Researcher: One acidic residue stands out at this site, a glutamate on a helix, on a surface otherwise rich in aromatic, nonpolar and small polar side chains. The target is a DNA topoisomerase from Vagococcus, possibly just one domain of it, and the binder is a nanobody. Here are both chains, each numbered straight through from its first residue.

Target: MTKINFPKGAERYFINHNRWEAVKVMKTLYQSGYRWIARDYESESLMLYNLKPKKYMDISSWGYRESDYNNSMMAESIKNTDITEIRWKNQQPTDLGQFIKDNEVEESEWKRTRI

Starting binder: QVQLVESGGGLVQAGGSLRLSCAASGRTSDINAVGWFRQAQGKEREFVATIFWRGDRTYYTNSVKGRFTISRDDATNTVYLQMNSLKPEDTAIYYCAASVNRGYVVPNSKKYYDYWGQGTQVTVSS

In silico complex, binder last:
Amino acid sequence: MTKINFPKGAERYFINHNRWEAVKVMKTLYQSGYRWIARDYESESLMLYNLKPKKYMDISSWGYRESDYNNSMMAESIKNTDITEIRWKNQQPTDLGQFIKDNEVEESEWKRTRI
Amino acid sequence: QVQLVESGGGLVQAGGSLRLSCAASGRTSDINAVGWFRQAQGKEREFVATIFWRGDRTYYTNSVKGRFTISRDDATNTVYLQMNSLKPEDTAIYYCAASVNRGYVVPNSKKYYDYWGQGTQVTVSS
């Protein structure tokens, strides 16, 4: 048996997104309140946060500070391997709004230029 | 409510292997992540590994990376910790923990895990 079953609605977490597919998801998540993006050590996924995450060296992962516990914490992920400028060695998480702006193709322009 | 039951602990010689199981029951559809923590005698409970339901993302503390593998079986709501190349310093009570109703769990913070099992003893002799 080799069929891989995904939980309903989970394909975004298991199917790799190219840069433009990932930015489309980022725009949706930005409207939902996400503001920060980072990549854990050797991770094939981008992690998105509504509050600024901290870098935890002991587990090679970004995550929320304990002082942010129990509030409106949100986190999501996008499987992506071609956005290499968001990487573990970055000392700060990436501002999601600025990243979208720097990488966005306008939806109307995108539709006119699709092949 | 979620209930967690660990099993698979025991005595093993250094260099050996054990597979821990964490069977989840109750409102398991709410589970966002399951993690393993351990507590050696006289020490604080420390993070070992976590697996998230969304994306199958896994995280390990540095001292077990490459030796331990966390996995899950969705059909049985069971999470496994395969522990290979065991060392005496891995001796501890191993607890599984589950996070529910949260968008993201900080993998290494026990404060974000809502339910805990009773623990299973792992003893590694030299």

Researcher: So that glutamate is the target's Glu66. What do we know before the first mutation?

Modeller: Little about contacts. The starting binder has no docked arrangement the model trusts, so its touching residues can't be listed. Every structure and every verdict here is a computer estimate; nobody has measured binding. The starting binder is the first parent sequence, and a mutation is carried forward only if it is predicted to beat the parent.

Researcher: The first step puts glycine in place of the binder's Tyr59, in CDR2. Tyr59's contacts are unknown. Is it an upgrade?

Modeller: No, a predicted downgrade, so the parent sequence stays. The new pose is no more trustworthy, so contacts can't explain it. Glycine does remove a whole aromatic side chain, which may cost contact area.

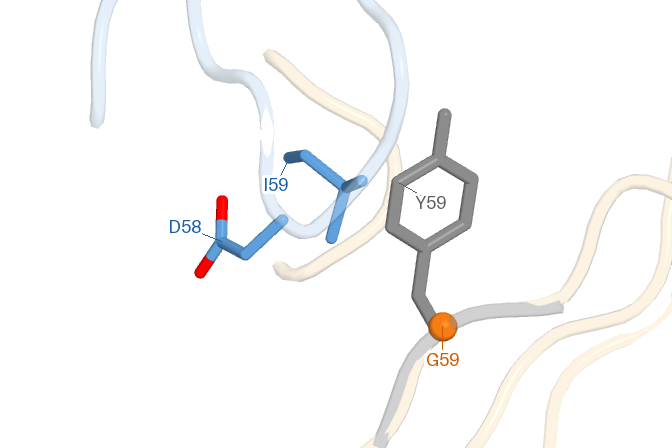
Glycine in place of the binder's Tyr59, with the old side chain gray, the new residue orange and the target's Asp58 and Ile59 blue; the old binder is laid onto the new pose. In every panel, a dashed line is a polar contact in that particular model; a bond that most other predictions lack is treated as absent in the text.

Researcher: Next, aspartate in place of the binder's Lys111, in CDR3, again with no reliable old contacts. Up, down or flat?

Modeller: Down, by prediction, and the parent sequence is unchanged. The pose remains unclear. The mutation turns a positive charge negative, which would probably hurt if this loop lies near an acid such as the target's Glu66.

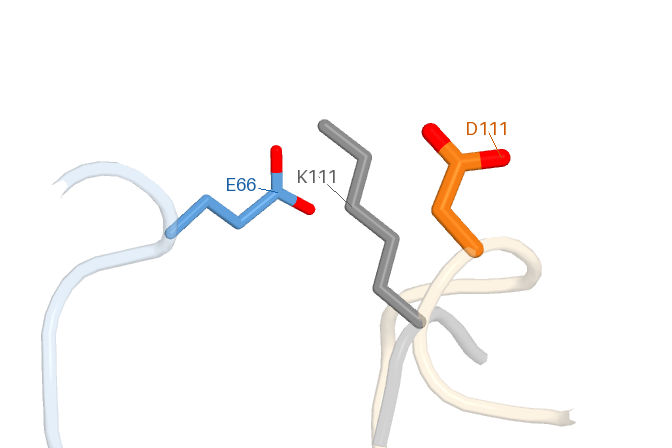
Aspartate in place of the binder's Lys111, near the target's Glu66.

Researcher: This step has two mutations in CDR2: serine in place of Arg54 and serine in place of Arg57. Neither arginine has a dependable contact yet. Does the pair compromise binding?

Modeller: Yes, predicted binding is compromised, and the pair is dropped. There is still no pose to read. Together the mutations remove two long, positive side chains facing a site with several acids, a plausible cost. Which loss matters more can't be told.

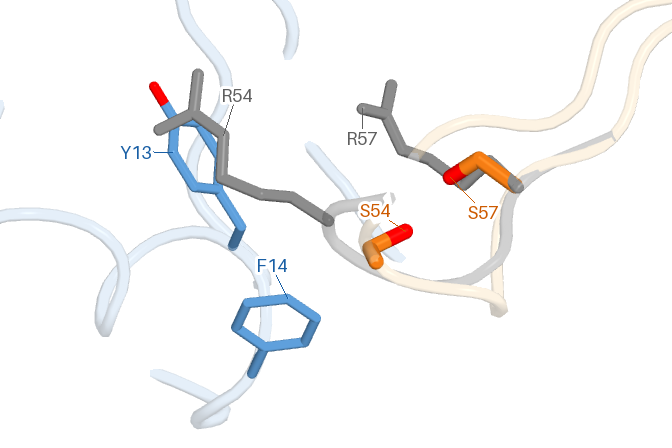
Serines in place of the binder's Arg54 and Arg57, with the target's Tyr13 and Phe14; the old binder is laid onto the new pose.

Researcher: Back to CDR3, with phenylalanine in place of the binder's Asn108, whose contacts are also unknown. Is that an upgrade?

Modeller: No, the prediction is a downgrade, and the parent sequence stands. Without a firm pose, the reason is a guess: a bulky, nonpolar ring may suit this spot less than a small polar side chain.

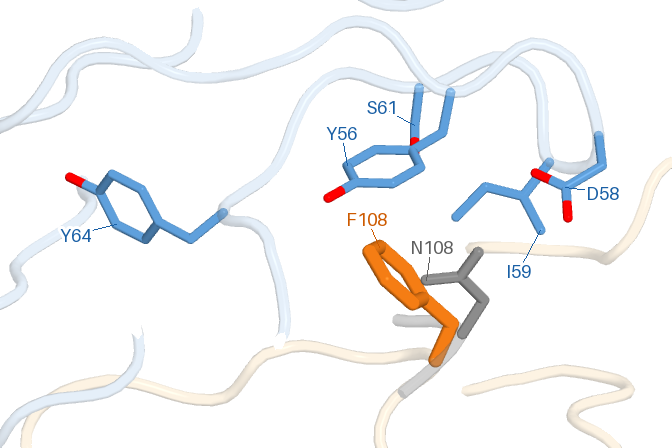
Phenylalanine in place of the binder's Asn108, with the target's Tyr56, Asp58, Ile59, Ser61 and Tyr64.

Researcher: Now tyrosine in place of the binder's Asp56, in CDR2. The aspartate has no readable contacts. How does this affect binding: up, down or flat?

Modeller: Up, in the model's estimate, and this becomes the parent sequence. Tyr56 now has contacts worth reading: it rests against the target's Pro7 and Phe14. An aromatic ring likely suits those nonpolar neighbors better than a charged aspartate does.

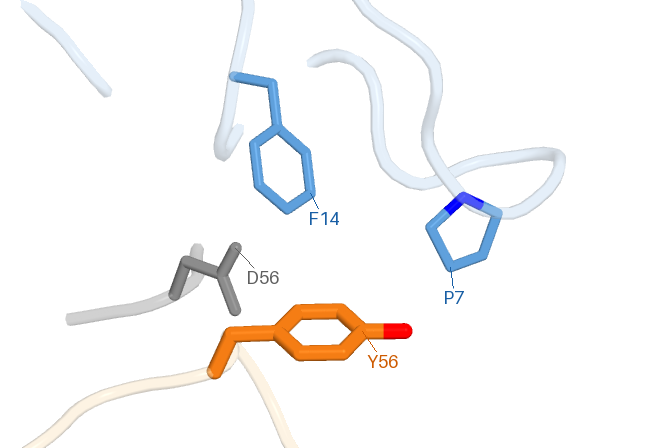
Tyrosine in place of the binder's Asp56, beside the target's Pro7 and Phe14.

Researcher: At the same position, valine in place of Tyr56, which sits against the target's Pro7 and Phe14. Does that compromise binding?

Modeller: Yes, severely, according to the prediction; the parent sequence keeps its tyrosine. The trusted pose disappears too, so no new contacts can be named. Valine is nonpolar but short and ringless, and probably covers too little of that patch.

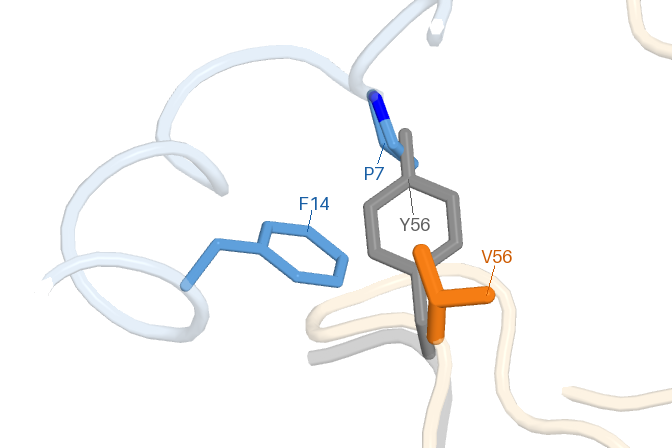
Valine in place of the binder's Tyr56, near the target's Pro7 and Phe14.

Researcher: Asn108 again, this time replaced by glutamine. The asparagine hydrogen-bonds to the target's Asp58 and packs against its Ile59. Is glutamine an upgrade?

Modeller: Yes, a predicted upgrade, and it joins the parent sequence. Gln108 keeps the packing on Ile59 but loses the hydrogen bond to Asp58, so the listed contacts don't explain the gain. Glutamine is longer yet still polar, which may simply fit better.

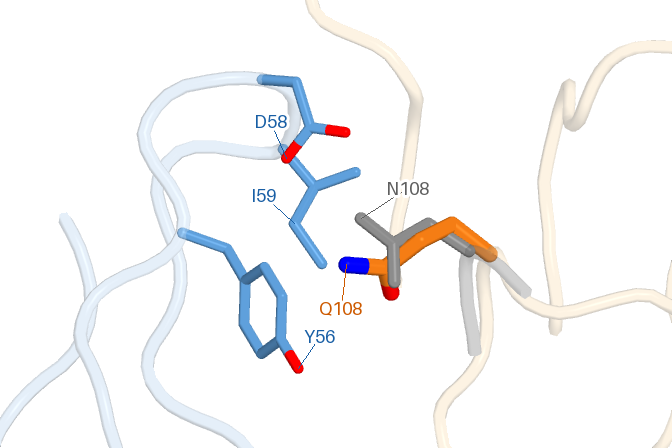
Glutamine in place of the binder's Asn108, with the target's Tyr56, Asp58 and Ile59.

Researcher: Now tyrosine in place of the binder's Lys111, which lies close to the target's Glu66 with only slight contact. Up, down or flat?

Modeller: Down, and by a wide predicted margin; the lysine stays in the parent sequence. Tyr111 only grazes the target's Tyr69, and the binder's Val106 loses its packing on Glu66. Giving up a positive charge beside an acid is the likely problem.

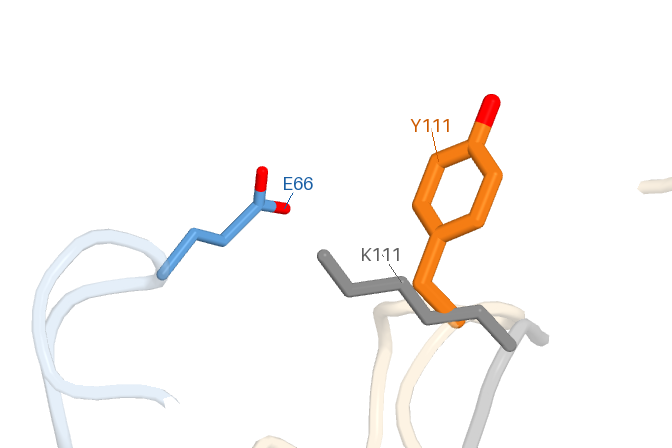
Tyrosine in place of the binder's Lys111, near the target's Glu66.

Researcher: Glycine in place of the binder's Tyr56 comes next, taking away the ring on the target's Pro7 and Phe14. Is binding compromised?

Modeller: Yes, the model expects a large loss, and the parent sequence is kept. Gly56 makes no lasting contact with the target, and the binder's Val106 and Tyr112 both come away from Glu66. With no side chain, glycine can't cover the nonpolar patch, which probably accounts for much of the loss.

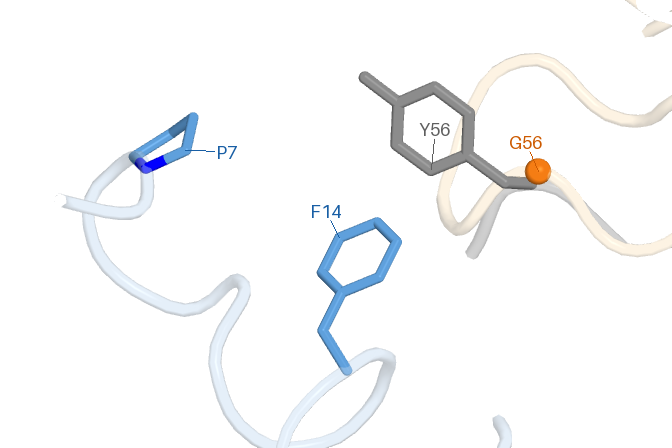
Glycine in place of the binder's Tyr56, near the target's Pro7 and Phe14.

Researcher: In CDR3, leucine in place of the binder's Pro107. The proline makes only a light touch on the target's Ile59. Is leucine an upgrade?

Modeller: No, a downgrade, and a large one by prediction, so the proline remains. Leu107 has no stable contact. Elsewhere, the binder's Asn62 gains a hydrogen bond to the backbone of the target's Ser60, and Val105 packs on Tyr69, so the contacts don't account for the drop. Perhaps the stiff proline helps hold the loop's shape.

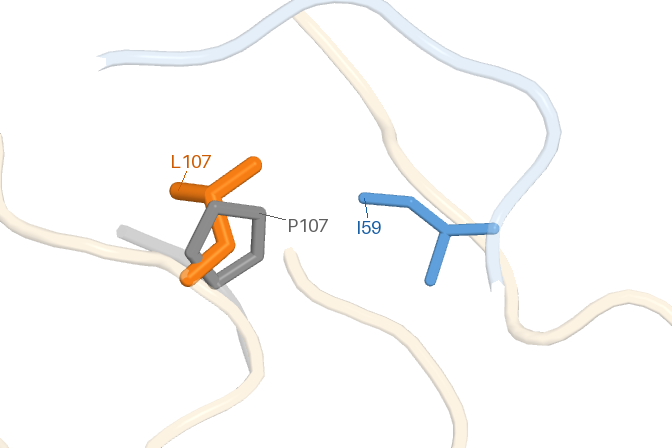
Leucine in place of the binder's Pro107, near the target's Ile59.

Researcher: Methionine in place of the binder's Gly55, in CDR2. The glycine just brushes the target's Tyr13. What happens to binding: up, down or flat?

Modeller: Up, as predicted, and methionine enters the parent sequence. Met55 packs against the target's Tyr13, Met47, Ala75 and Glu76. The binder's Arg54 gains a hydrogen bond to the backbone of Ala75, and Arg57 gains one to Ser43, while Arg102 loses one to Tyr69. A long nonpolar side chain likely fills space that glycine leaves empty.

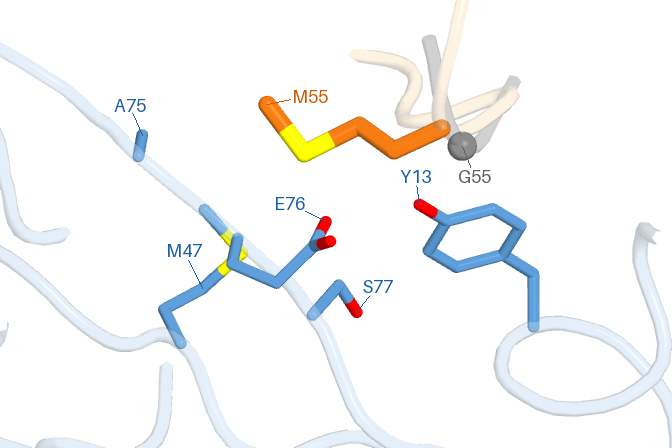
Methionine in place of the binder's Gly55, with the target's Tyr13, Met47, Ala75, Glu76 and Ser77.

Researcher: Isoleucine in place of the binder's Tyr104, in CDR3. The tyrosine packs on the target's Tyr64, Met73 and Ala75, and its backbone hydrogen-bonds to Tyr69. Does the mutation compromise binding?

Modeller: Yes, predicted binding weakens, and the parent sequence stays put. Ile104 still packs on Tyr64 and Ala75, but the contact with Met73 and the backbone hydrogen bond are gone. Isoleucine is smaller and has no ring, so it probably covers less of the surface.

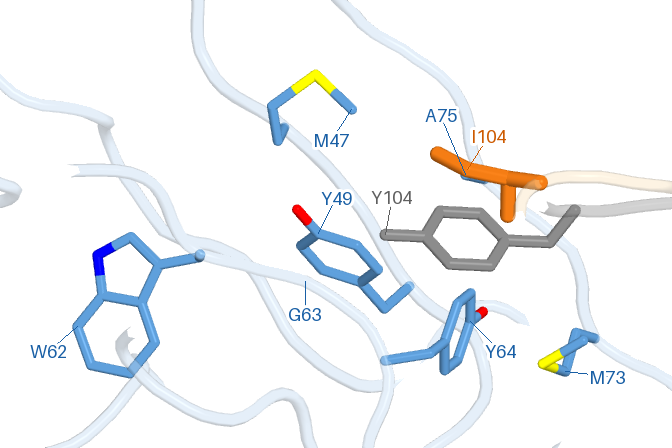
Isoleucine in place of the binder's Tyr104, with the target's Met47, Tyr49, Trp62, Gly63, Tyr64, Met73 and Ala75.

Researcher: Tyr59 returns, now replaced by glutamate. The tyrosine packs on the target's Ser61. Is glutamate an upgrade?

Modeller: No, it's a steep downgrade in the prediction, and the tyrosine stays. Glu59 hydrogen-bonds to Ser61 but sits near the target's Asp40, and two negative charges repel, the likeliest cause. The binder's Arg57 loses its bond to Ser43, and Val106 leaves Glu66 to pack on the binder's own Tyr56. New packing by Tyr56 on the target's Ala10 and by Val105 on Tyr69 doesn't make up for it.

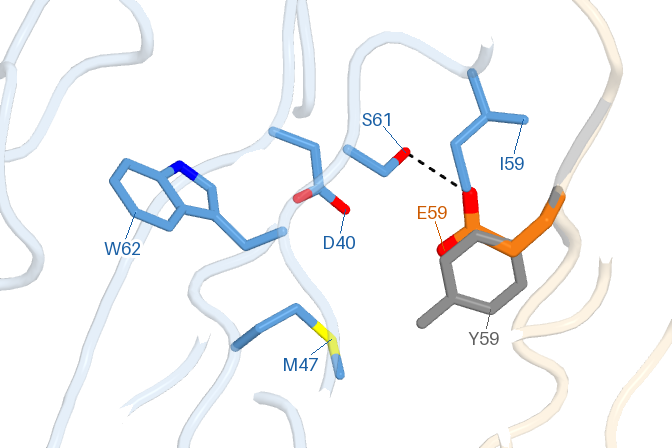
Glutamate in place of the binder's Tyr59, with the target's Asp40, Met47, Ile59, Ser61 and Trp62.

Researcher: Two mutations together: leucine in place of the binder's Tyr56, and tryptophan in place of its Tyr112, in CDR3. Tyr56 packs on the target's Pro7, Tyr13 and Phe14; Tyr112 packs on Glu66 and Tyr69. Up, down or flat?

Modeller: Down, the model predicts, and neither mutation is kept. Leu56 holds only Phe14. Trp112 keeps its old contacts and adds packing on Met73 and a hydrogen bond to Glu66. Meanwhile, Tyr104's backbone bond to Tyr69 and Val106's packing on Glu66 are lost. The ringless leucine may be the weak point, but the pair can't be separated.

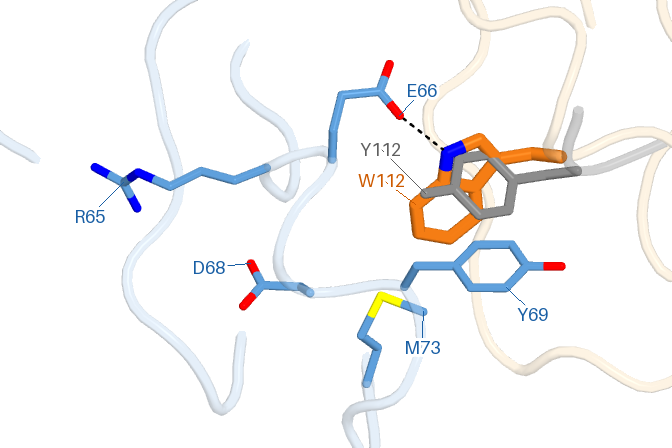
Tryptophan in place of the binder's Tyr112, from the step that also changes Tyr56, with the target's Arg65, Glu66, Asp68, Tyr69 and Met73.

Researcher: Another pair: tyrosine in place of the binder's Arg57, and phenylalanine in place of its Tyr112. Arg57 forms a salt bridge with the target's Asp40, hydrogen-bonds to Ser43 and packs on Met47. Tyr112 packs on Glu66 and Tyr69. Does this compromise binding?

Modeller: It doesn't; the pair is predicted to strengthen it, and both mutations enter the parent sequence. Tyr57 gives up the salt bridge but hydrogen-bonds to Asp40 and Ser43 and still packs on Met47. Phe112 keeps both of its predecessor's contacts. Those contacts show why little is lost, not why binding improves, and the credit can't be divided.

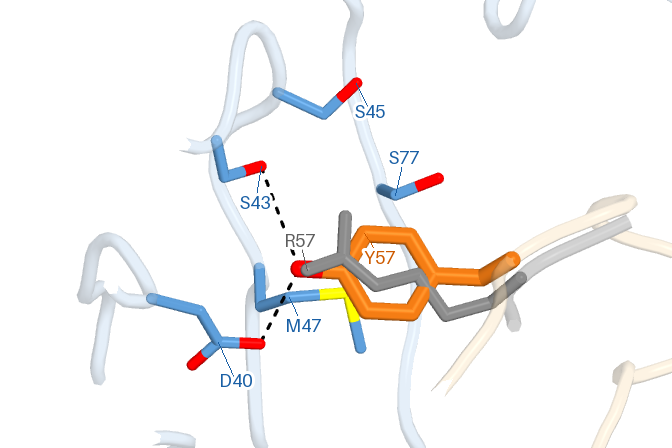
Tyrosine in place of the binder's Arg57, from the step that also changes Tyr112, with the target's Asp40, Ser43, Ser45, Met47 and Ser77.

Researcher: Last, tyrosine in place of the binder's Met55, which packs on the target's Tyr13, Met47, Ala75 and Glu76. Is it an upgrade?

Modeller: No, a predicted downgrade, so methionine stays. Tyr55 keeps Tyr13, Met47 and Ala75 but loses Glu76, and the binder's Arg54 loses its hydrogen bond to Tyr13. Tyr56 does gain packing on Tyr13. A flexible methionine probably fits this spot better than a rigid ring.

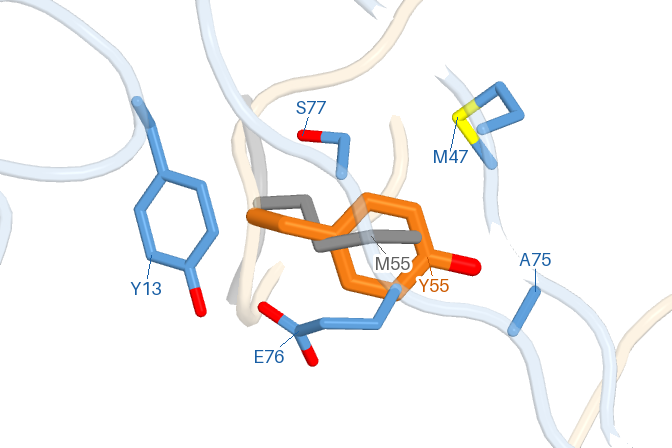
Tyrosine in place of the binder's Met55, with the target's Tyr13, Met47, Ala75, Glu76 and Ser77.

Researcher: Which sequence is best overall?

Modeller: The parent sequence left after the Arg57 and Tyr112 pair. It carries Met55, Tyr56, Tyr57, Gln108 and Phe112, is predicted to be far better than the starting binder, and has a confident modelled interface.

Final binder: QVQLVESGGGLVQAGGSLRLSCAASGRTSDINAVGWFRQAQGKEREFVATIFWRMYYTYYTNSVKGRFTISRDDATNTVYLQMNSLKPEDTAIYYCAASVNRGYVVPQSKKFYDYWGQGTQVTVSS

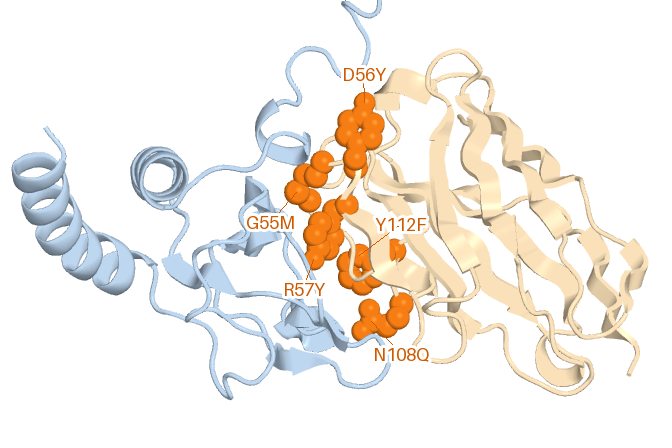
The whole final complex, with the target pale blue, the binder pale orange and the side chains that differ from the start shown as orange spheres.

Researcher: What does this target want from a binder?

Modeller: In CDR2, the predictions favor an aromatic residue at 56, against the target's Pro7 and Phe14; aspartate, valine and glycine all fare worse, and leucine does too, though only in a pair. Position 55 favors a long, flexible, nonpolar side chain over glycine or tyrosine. Position 59 favors tyrosine, and a negative charge there, near Asp40, is best avoided. Tyrosine at 57 looks good, but only alongside Phe112. Arg54 is worth keeping for its contacts with Tyr13, Ala75 and Glu76, though it has been tested only together with Arg57.

Researcher: And CDR3?

Modeller: Keep a positive charge at 111 to face Glu66; both aspartate and tyrosine lose there. Position 104 favors tyrosine over isoleucine, 107 proline over leucine, and 108 a polar glutamine over asparagine, with bulky phenylalanine worse than asparagine. An aromatic residue at 112 suits Glu66 and Tyr69, but its alternatives were only tried in pairs. In the framework, Asn62 and Lys65 also hydrogen-bond to the target's 57–60 stretch, so the model gives reason to leave them alone.